Side-chain swaps in a minibinder against a Streptomyces ATPase domain protein

The target is a histidine kinase/HSP90-like ATPase domain-containing protein from Streptomyces.

Target sequence: MTFAPLALPPPPAALTLERRLTIRSLLPPRDAQAARIQALTCMATFGWPDPLGLAVATVDHLVRNASQFGRCADKEIGLRIARTEADDLLIDVTDHNPEFPSFEQAAAGFLGKGLWRIAQYGGVVSWHPHECGLGKTVRAVLRGDRS

Starting binder: NRAFRILALLIKLIIEFADNSDDSDDDDKDFQLYLRHLKSVILLFLSSLSDKLTDEEKEELKSIAEEIDKVIGNRSKAVKFLKRVYKRLKKQ

This is the structural model for those sequences.
């Protein structure tokens, strides 16, 4: 067995709006800055409800992790920003490292509070390796502010 | 006004990028792209939110979009312009 799944992939989301972007990876702080600008541009076009701060911070954290740990040197980081039928915001970050052995520890808050904080606000974080074995996608689904 | 809050945040992020970037061709190309993104968001707000904006707000947005066209290609002028707009939007 080349891989044993560490977590089931999330089910496909039904999307109403989607933008796919790439970020040429240079340095983690710069890559995160570029990602924040591009994600906020997308969220503005989607009419995303507040809180924008959590959404921008989530993009920053996921892209910074991809830049640092995703084997992205001189390659591109994939970024998908989408709005689902349930009016949730979906953020996918794709890198070039098919492994995330520390995912469960990170999501539980043992390795910092970035992924853990998403769950505290009612969001969901997941990941899956690509079938080709050449990368992974980390997904955050954030709930919009609804009445 | 939510549209102006979004614009202020986007402008702030672009200013921070410019202040922290090098003089490389790649960083200059990215800065120009982000100015075009900013203009596109402004035009979208003018077209999609026109009934939720006052005439004064529409004129301000049009003025910002027009000035972006004048400063595109000149990083120093563009950064000075964005900083003036950011200060003005924060006071509102």
């Amino acid at each position: 067995m080349t891989f044993a799944p560490l977590a089931l992939p999330p089910p496909p989301a039904a999307l109403t709006l989607e933008r796919r972007l790439t970020i040429r990876s240079l340095l983690p702080p710069r890559d995160a800055q570029a990602a924040r600008i591009q994600a906020l541009t997308c969220m503005a076009t989607f009419g995303w409800p507040d809180p924008l701060g959590l959404a921008v911070a989530t993009v920053d954290h996921l892209v910074r992790n991809a830049s640092q740990f995703g084997r992205c040197a001189d390659k591109e980081i994939g970024l998908r920003i989408a709005r689902t039928e349930a009016d949730d915001l979906l953020i996918d970050v794709t890198d070039h490292n098919p492994e995330f052995p520390s995912f469960e520890q990170a999501a539980a808050g043992f390795l910092g509070k970035g992924l853990w904080r998403i769950a505290q606000y009612g969001g969901v974080v997941s990941w899956h390796p690509h079938e080709c074995g050449l990368g992974k996608t980390v997904r955050a689904v954030l709930r919009g502010d609804r009445s | 006004n939510r549209a102006f809050r979004i614009l202020a945040l986007l402008i702030k992020l672009i200013i921070e990028f410019a202040d922290n970037s090098d003089d490389s061709d790649d960083d200059d190309k990215d800065f120009q792209l982000y100015l075009r993104h900013l203009k596109s968001v402004i035009l979208l707000f003018l077209s999609s939110l026109s009934d939720k904006l006052t005439d004064e707000e529409k004129e301000e947005l049009k003025s910002i979009a027009e000035e972006i066209d004048k400063v595109i290609g000149n990083r120093s002028k563009a950064v000075k312009f964005l900083k003036r707009v950011y200060k003005r939007l924060k006071k509102q």

All structures here are predicted, and every binding outcome is computed from them rather than measured.

Binder L44, on the second helix, rests against target T45. Does L44Y make the binder less effective? No, it is predicted to bind more effectively. Tyrosine keeps the contact and adds a hydrogen bond to the backbone of target T45, so a polar tip may suit this spot near the end of a target helix. This variant becomes the template, the best design so far, on which the next step builds.

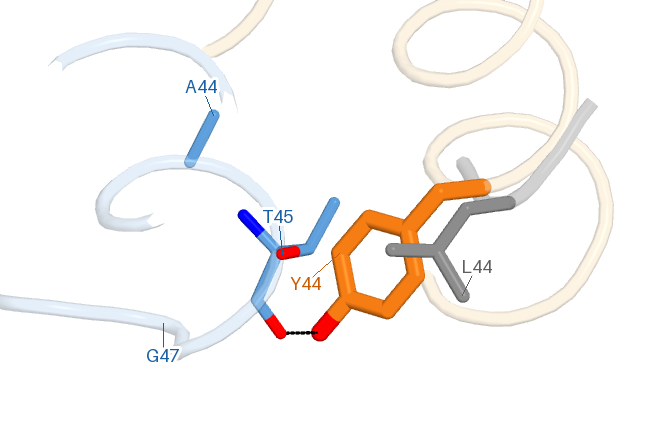
L44Y beside target A44, T45 and G47, with the old side chain gray, the new one orange and target residues blue. In every panel, a dashed line is a polar contact in that particular model; the text counts only contacts that most of the models share.

Binder F17, on the first helix, lies against target R30 and I37. What does F17L do to binding? It greatly weakens predicted binding, and the swap is dropped. Leucine touches target Q33 and I37 but no longer R30, which suggests that the position needs a side chain with more reach.

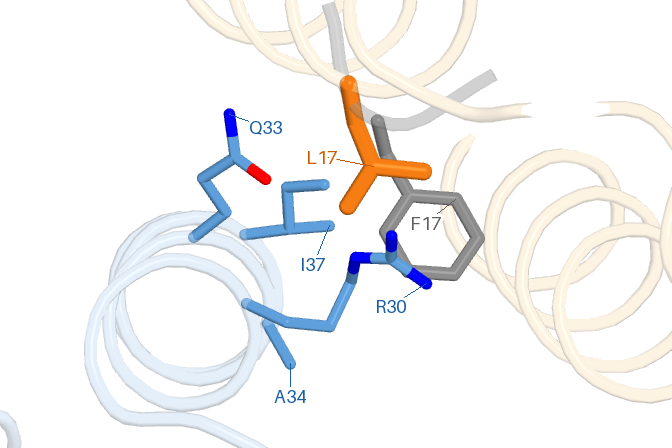
F17L with target R30, Q33, A34 and I37.

Binder I6, on the first helix, touches target L52. Does I6T bring stronger binding than the template's? No, modelled binding is about level, so I6 stays. Threonine meets target A44 and L52, and its similarly branched shape may be enough to stand in for isoleucine.

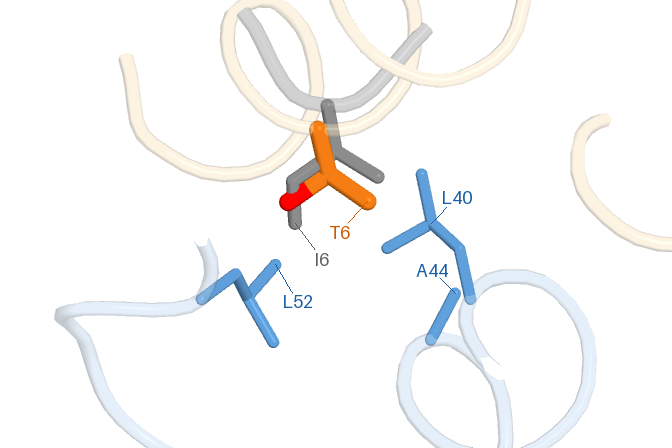
I6T with target L40, A44 and L52.

Binder L10, a turn further along, sits against target I37 and L40. Would L10G leave binding unaffected? No, predicted binding drops sharply, and L10 stays. The variant cannot be placed on the target with confidence, so its contacts are unknown. Glycine probably costs both hydrophobic contact and helix stability.

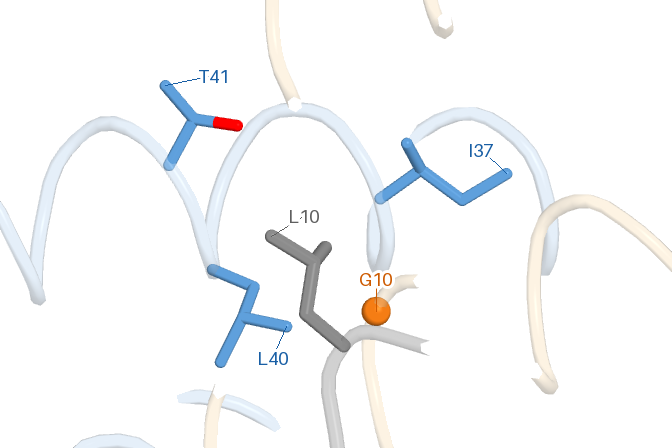
L10G with target I37, L40 and T41.

Binder H37, on the second helix, contacts target T41. Is H37N worth making if the goal is tighter binding? Likely so: it is predicted to bind better and joins the template. Asparagine still meets target T41. Elsewhere, binder D26 settles against target R24, while binder Y44 loses its hydrogen bond to target T45. The smaller residue may let the helix sit differently, though these contacts do not clearly explain the gain.

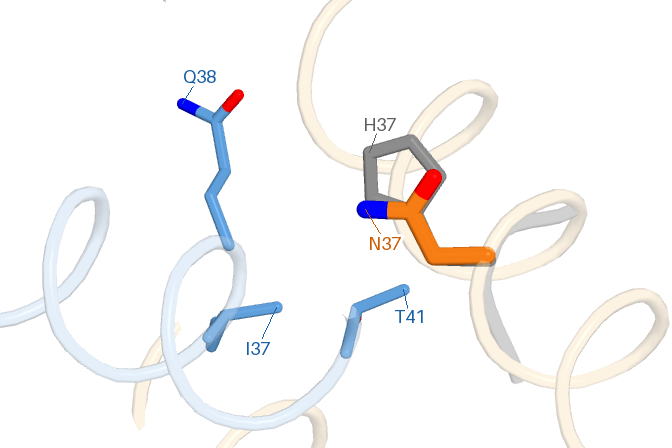
H37N with target I37, Q38 and T41.

Binder E60, on the third helix, has no lasting contact with the target. Does E60I make the binder less sticky? No, it is predicted to be about equally sticky, and the swap is not kept. Isoleucine also makes no steady contact, which probably explains why losing the charge matters so little.

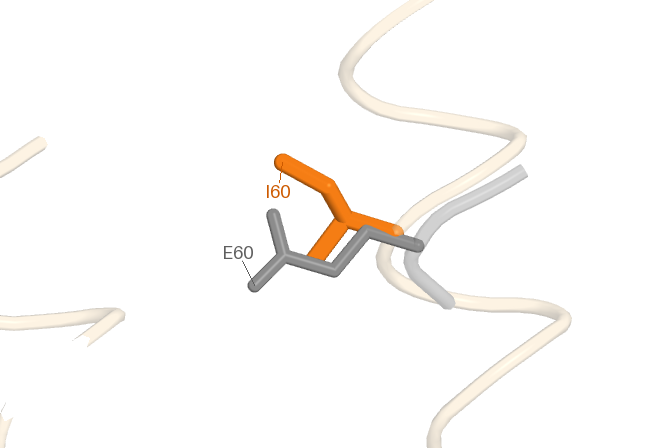
E60I, with no target residue near enough to draw.

On the first helix, binder L10 touches target I37 and L40, while binder N20 only grazes target Q33. Does L10V/N20D render the binder less effective? No, it is about as effective in the prediction, and the template stands. Valine contacts target L40 and T41, and aspartate hydrogen-bonds to target Q33. A smaller hydrophobic residue seems tolerable at binder position 10, although the swaps could be offsetting each other.

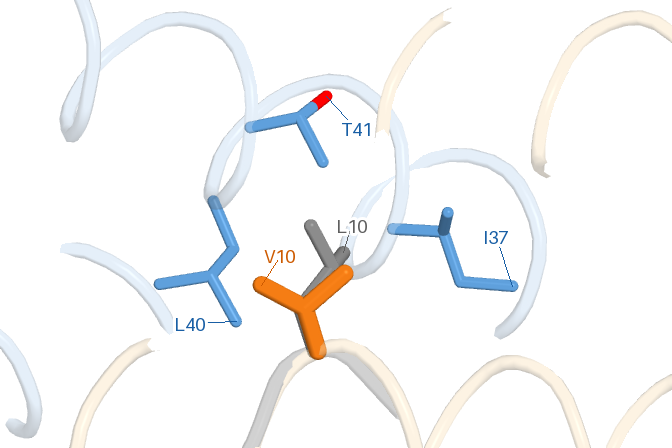
L10V with target I37, L40 and T41.

Binder R2, at the start of the first helix, engages a target loop: it hydrogen-bonds to the W48 backbone, lies against P49 and forms a salt bridge with D50. What does R2K do to binding? Nothing notable: computed binding holds steady, and R2 stays. Lysine touches target P49 and bonds to its backbone, while binder D26 loses its close packing with target R24. The salt bridge to target D50 appears dispensable.

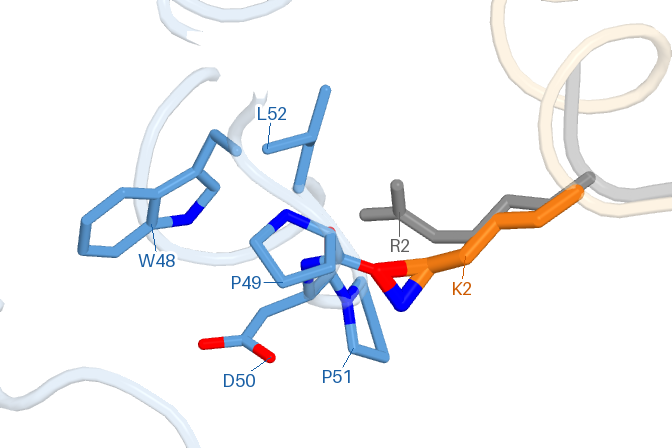
R2K with target W48, P49, D50, P51 and L52.

Binder D26, on the second helix, lies against target R24 and forms a salt bridge with it. Does D26N bring about stronger binding? No, predicted binding roughly matches the template, which is retained. Neutral asparagine only brushes target R24, so this charge pair probably contributes little.

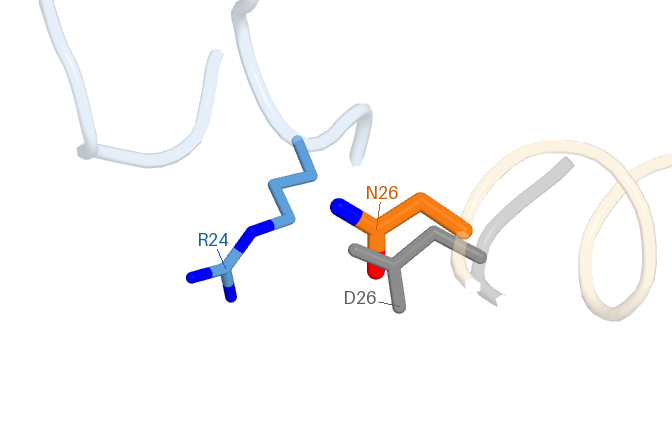
D26N with target R24.

On the second helix, binder D30 forms a salt bridge with target R30, and binder Y44 touches target T45. Is it true that D30E/Y44W leaves binding unaffected? No, binding is predicted to drop, and neither swap is kept. Both new residues preserve those contacts, but binder R2 loses its hydrogen bond to the target W48 backbone. The larger side chains may shift the binder, though neither can be blamed alone.

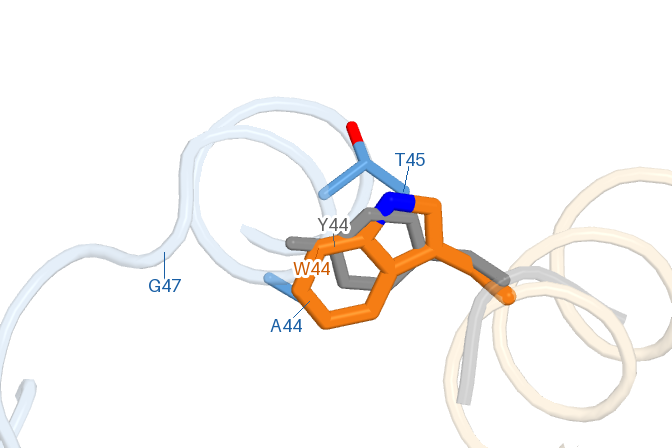
Y44W with target A44, T45 and G47.

Binder R2 still engages target W48, P49 and D50. Is R2L worth synthesizing for tighter binding? Probably not: predicted binding looks unchanged, so the template stands. Leucine keeps only the contact with target P49, and binder D26 fits less closely against target R24. As with lysine, the result suggests that arginine's polar bonds add little, perhaps because water competes for them.

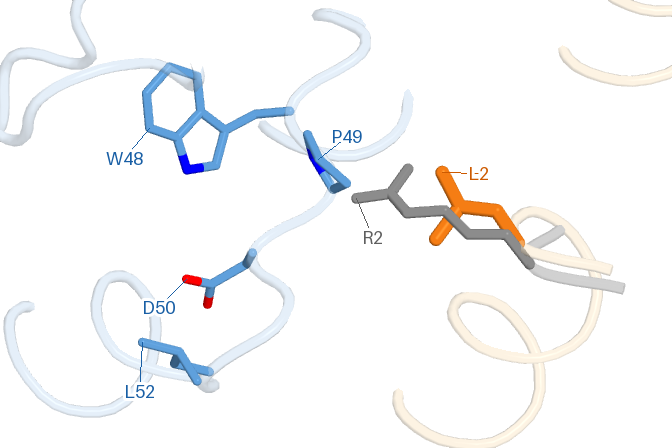
R2L with target W48, P49, D50 and L52.

Binder V41, on the second helix, nestles against target T41 and A44. With V41Q, does the binder become less sticky? Yes, far less sticky in the prediction, and V41 stays. Glutamine trades those contacts for a hydrogen bond to target T45. Binder I6 gains contact with target A44, but binder F17, D26 and N37 lose their packing with target R30, R24 and T41, respectively. A longer, polar residue probably disturbs the close fit between the helices.

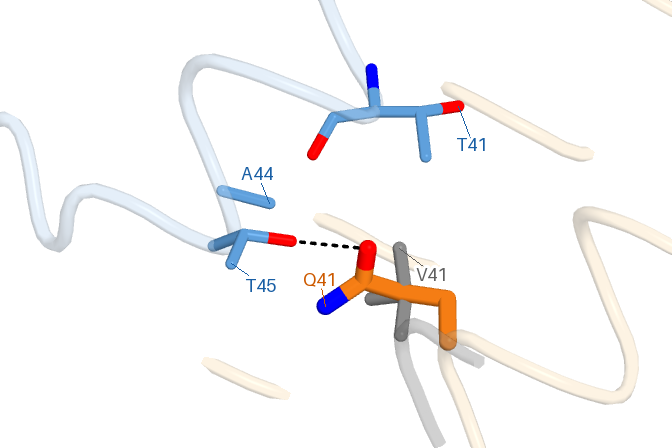
V41Q with target T41, A44 and T45.

Binder D26 pairs with target R24, and binder V41 touches target T41 and A44. Does D26E/V41Y make the binder less effective? Yes, it is predicted to be much less effective, and the pair is discarded. Glutamate touches target R24 without a salt bridge, and tyrosine keeps only target A44. Binder I6 gains target A44, while binder L10 loses target I37. Given the glutamine result, excess bulk at binder position 41 is the likelier cause, though this step does not isolate it.

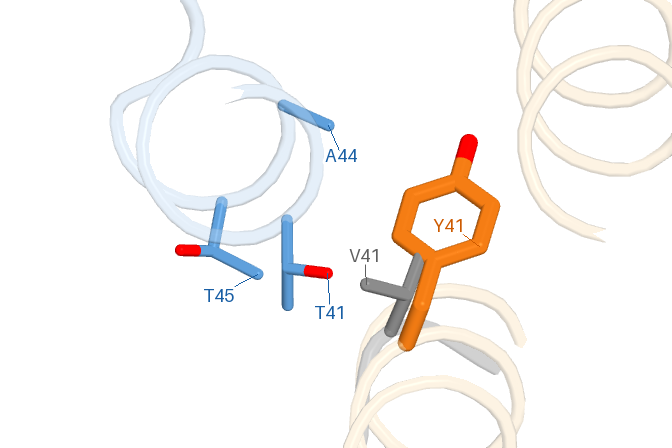
V41Y with target T41, A44 and T45.

Binder F17 contacts target R30 and I37, and binder Y44 contacts target T45. What does F17R/Y44E do to binding? Predicted binding holds about steady, and the template is unchanged. Arginine keeps both of phenylalanine's contacts and also touches and hydrogen-bonds to target Q33, but it puts a positive charge near target R30. Glutamate still meets target T45. Binder D26 and D27 lose their salt bridges to target R24 and R30. Arginine's reach may make up for the repulsion, but the two swaps cannot be separated.

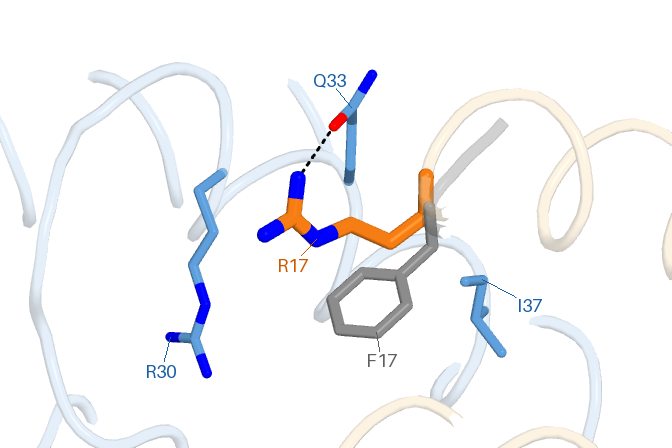
F17R with target R30, Q33 and I37.

Binder N20 makes only glancing contact with target Q33. Does N20T give stronger binding than the template's? No, computed binding is about the same, and N20 stays. Threonine hydrogen-bonds to target Q33, as aspartate did, and such a peripheral bond seems to be worth little.

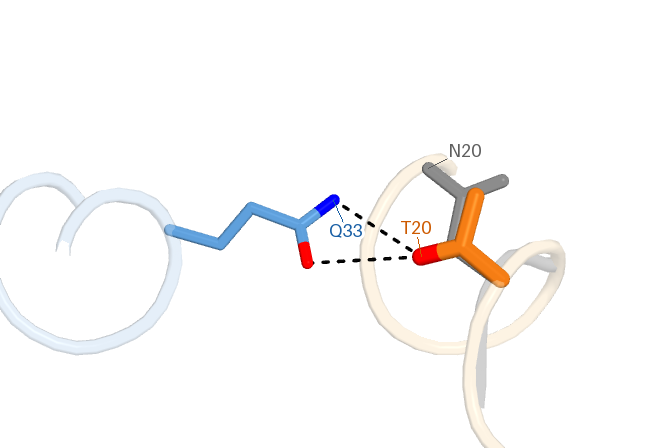
N20T with target Q33.

On the first helix, binder L9 touches target L40, and binder F17 touches target R30 and I37. Would L9Y/F17W leave binding unaffected? No, predicted binding rises, and both swaps enter the template. Tyrosine spans target L40 and V56. Tryptophan covers target R30, Q33 and I37, and its backbone hydrogen-bonds to that arginine, which loses its salt bridge with binder D30. The larger rings plausibly bury more surface, but neither swap can take the credit alone.

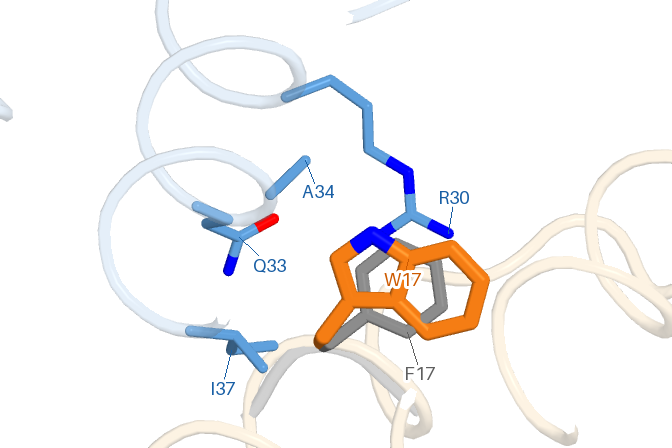
F17W with target R30, Q33, A34 and I37.

Binder N20 now skims target R30 and Q33. Is N20G worth making for tighter binding? Probably not, as modelled binding looks unchanged, and the swap is set aside. Glycine retains only a faint contact with target R30, again suggesting that this side chain does little.

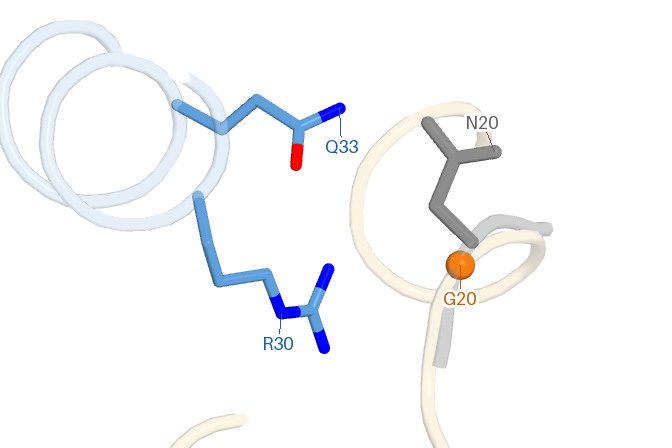
N20G with target R30 and Q33.

Binder I6 still rests against target L52. Does I6T make the updated template less sticky? No, it is expected to be about equally sticky, and I6 remains. Threonine keeps the contact with target L52, which apparently does not require a fully hydrophobic partner.

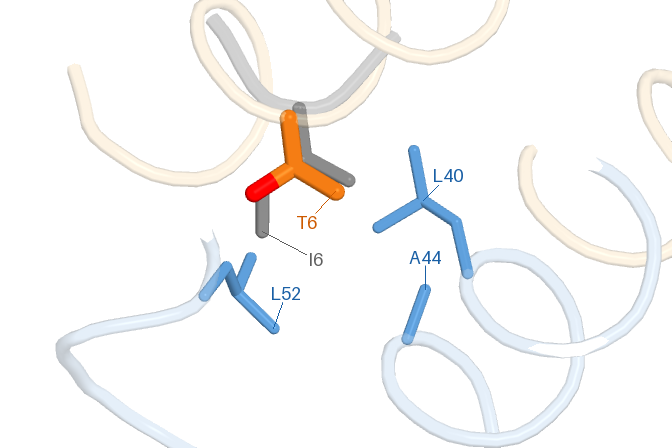
I6T with target L40, A44 and L52.

Binder D26 now touches target R24 without a salt bridge. Does D26E render the binder less effective? No, it is predicted to be about as effective, and the template stands. Glutamate forms a salt bridge with target R24, and binder R5 gains one with target D50, to no evident benefit. This supports the inference that V41Y caused the earlier loss with D26E/V41Y.

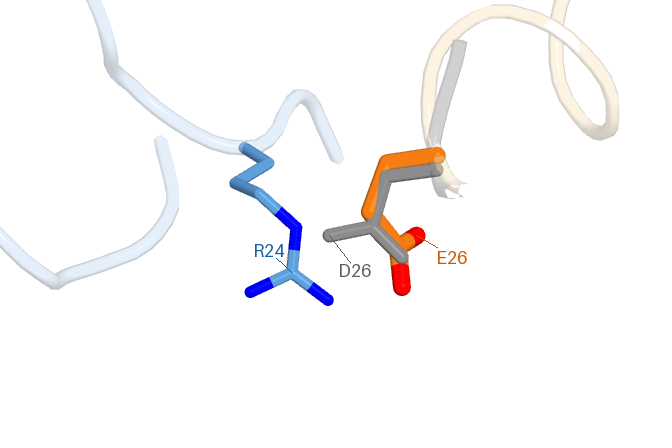
D26E with target R24.

The best design overall carries L9Y/F17W/H37N/L44Y and is predicted to bind far better than the starting binder, with a confidently modelled interface.

Final sequence: NRAFRILAYLIKLIIEWADNSDDSDDDDKDFQLYLRNLKSVILYFLSSLSDKLTDEEKEELKSIAEEIDKVIGNRSKAVKFLKRVYKRLKKQ

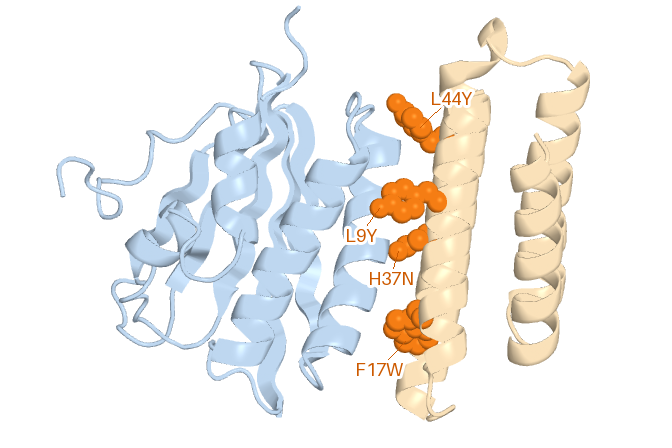
The whole final complex, with the target pale blue, the binder pale orange and the side chains that differ from the start as orange spheres.

The predictions favor a binder that lays two helices along the target helix running from R30 to T45. On the binder's first helix, hydrophobic L10, L13 and I14 cover the patch around target I37 and L40, though only L10 was varied. Binder position 17 favors a large side chain that reaches target R30, and tryptophan there does best in combination with tyrosine at position 9. On the binder's second helix, the predictions favor compact valine at 41 against target T41 and A44, asparagine over histidine at 37, and tyrosine over leucine at 44.

The swaps to avoid, by these predictions, are glycine at binder position 10, leucine at 17, longer or bulkier residues at 41, and the D30E/Y44W pair. Binder positions 2, 6, 20, 26 and 60 tolerate the single swaps tried. Extra hydrogen bonds and salt bridges at the rim bring little computed gain, so close fit along the central target helix appears to matter most.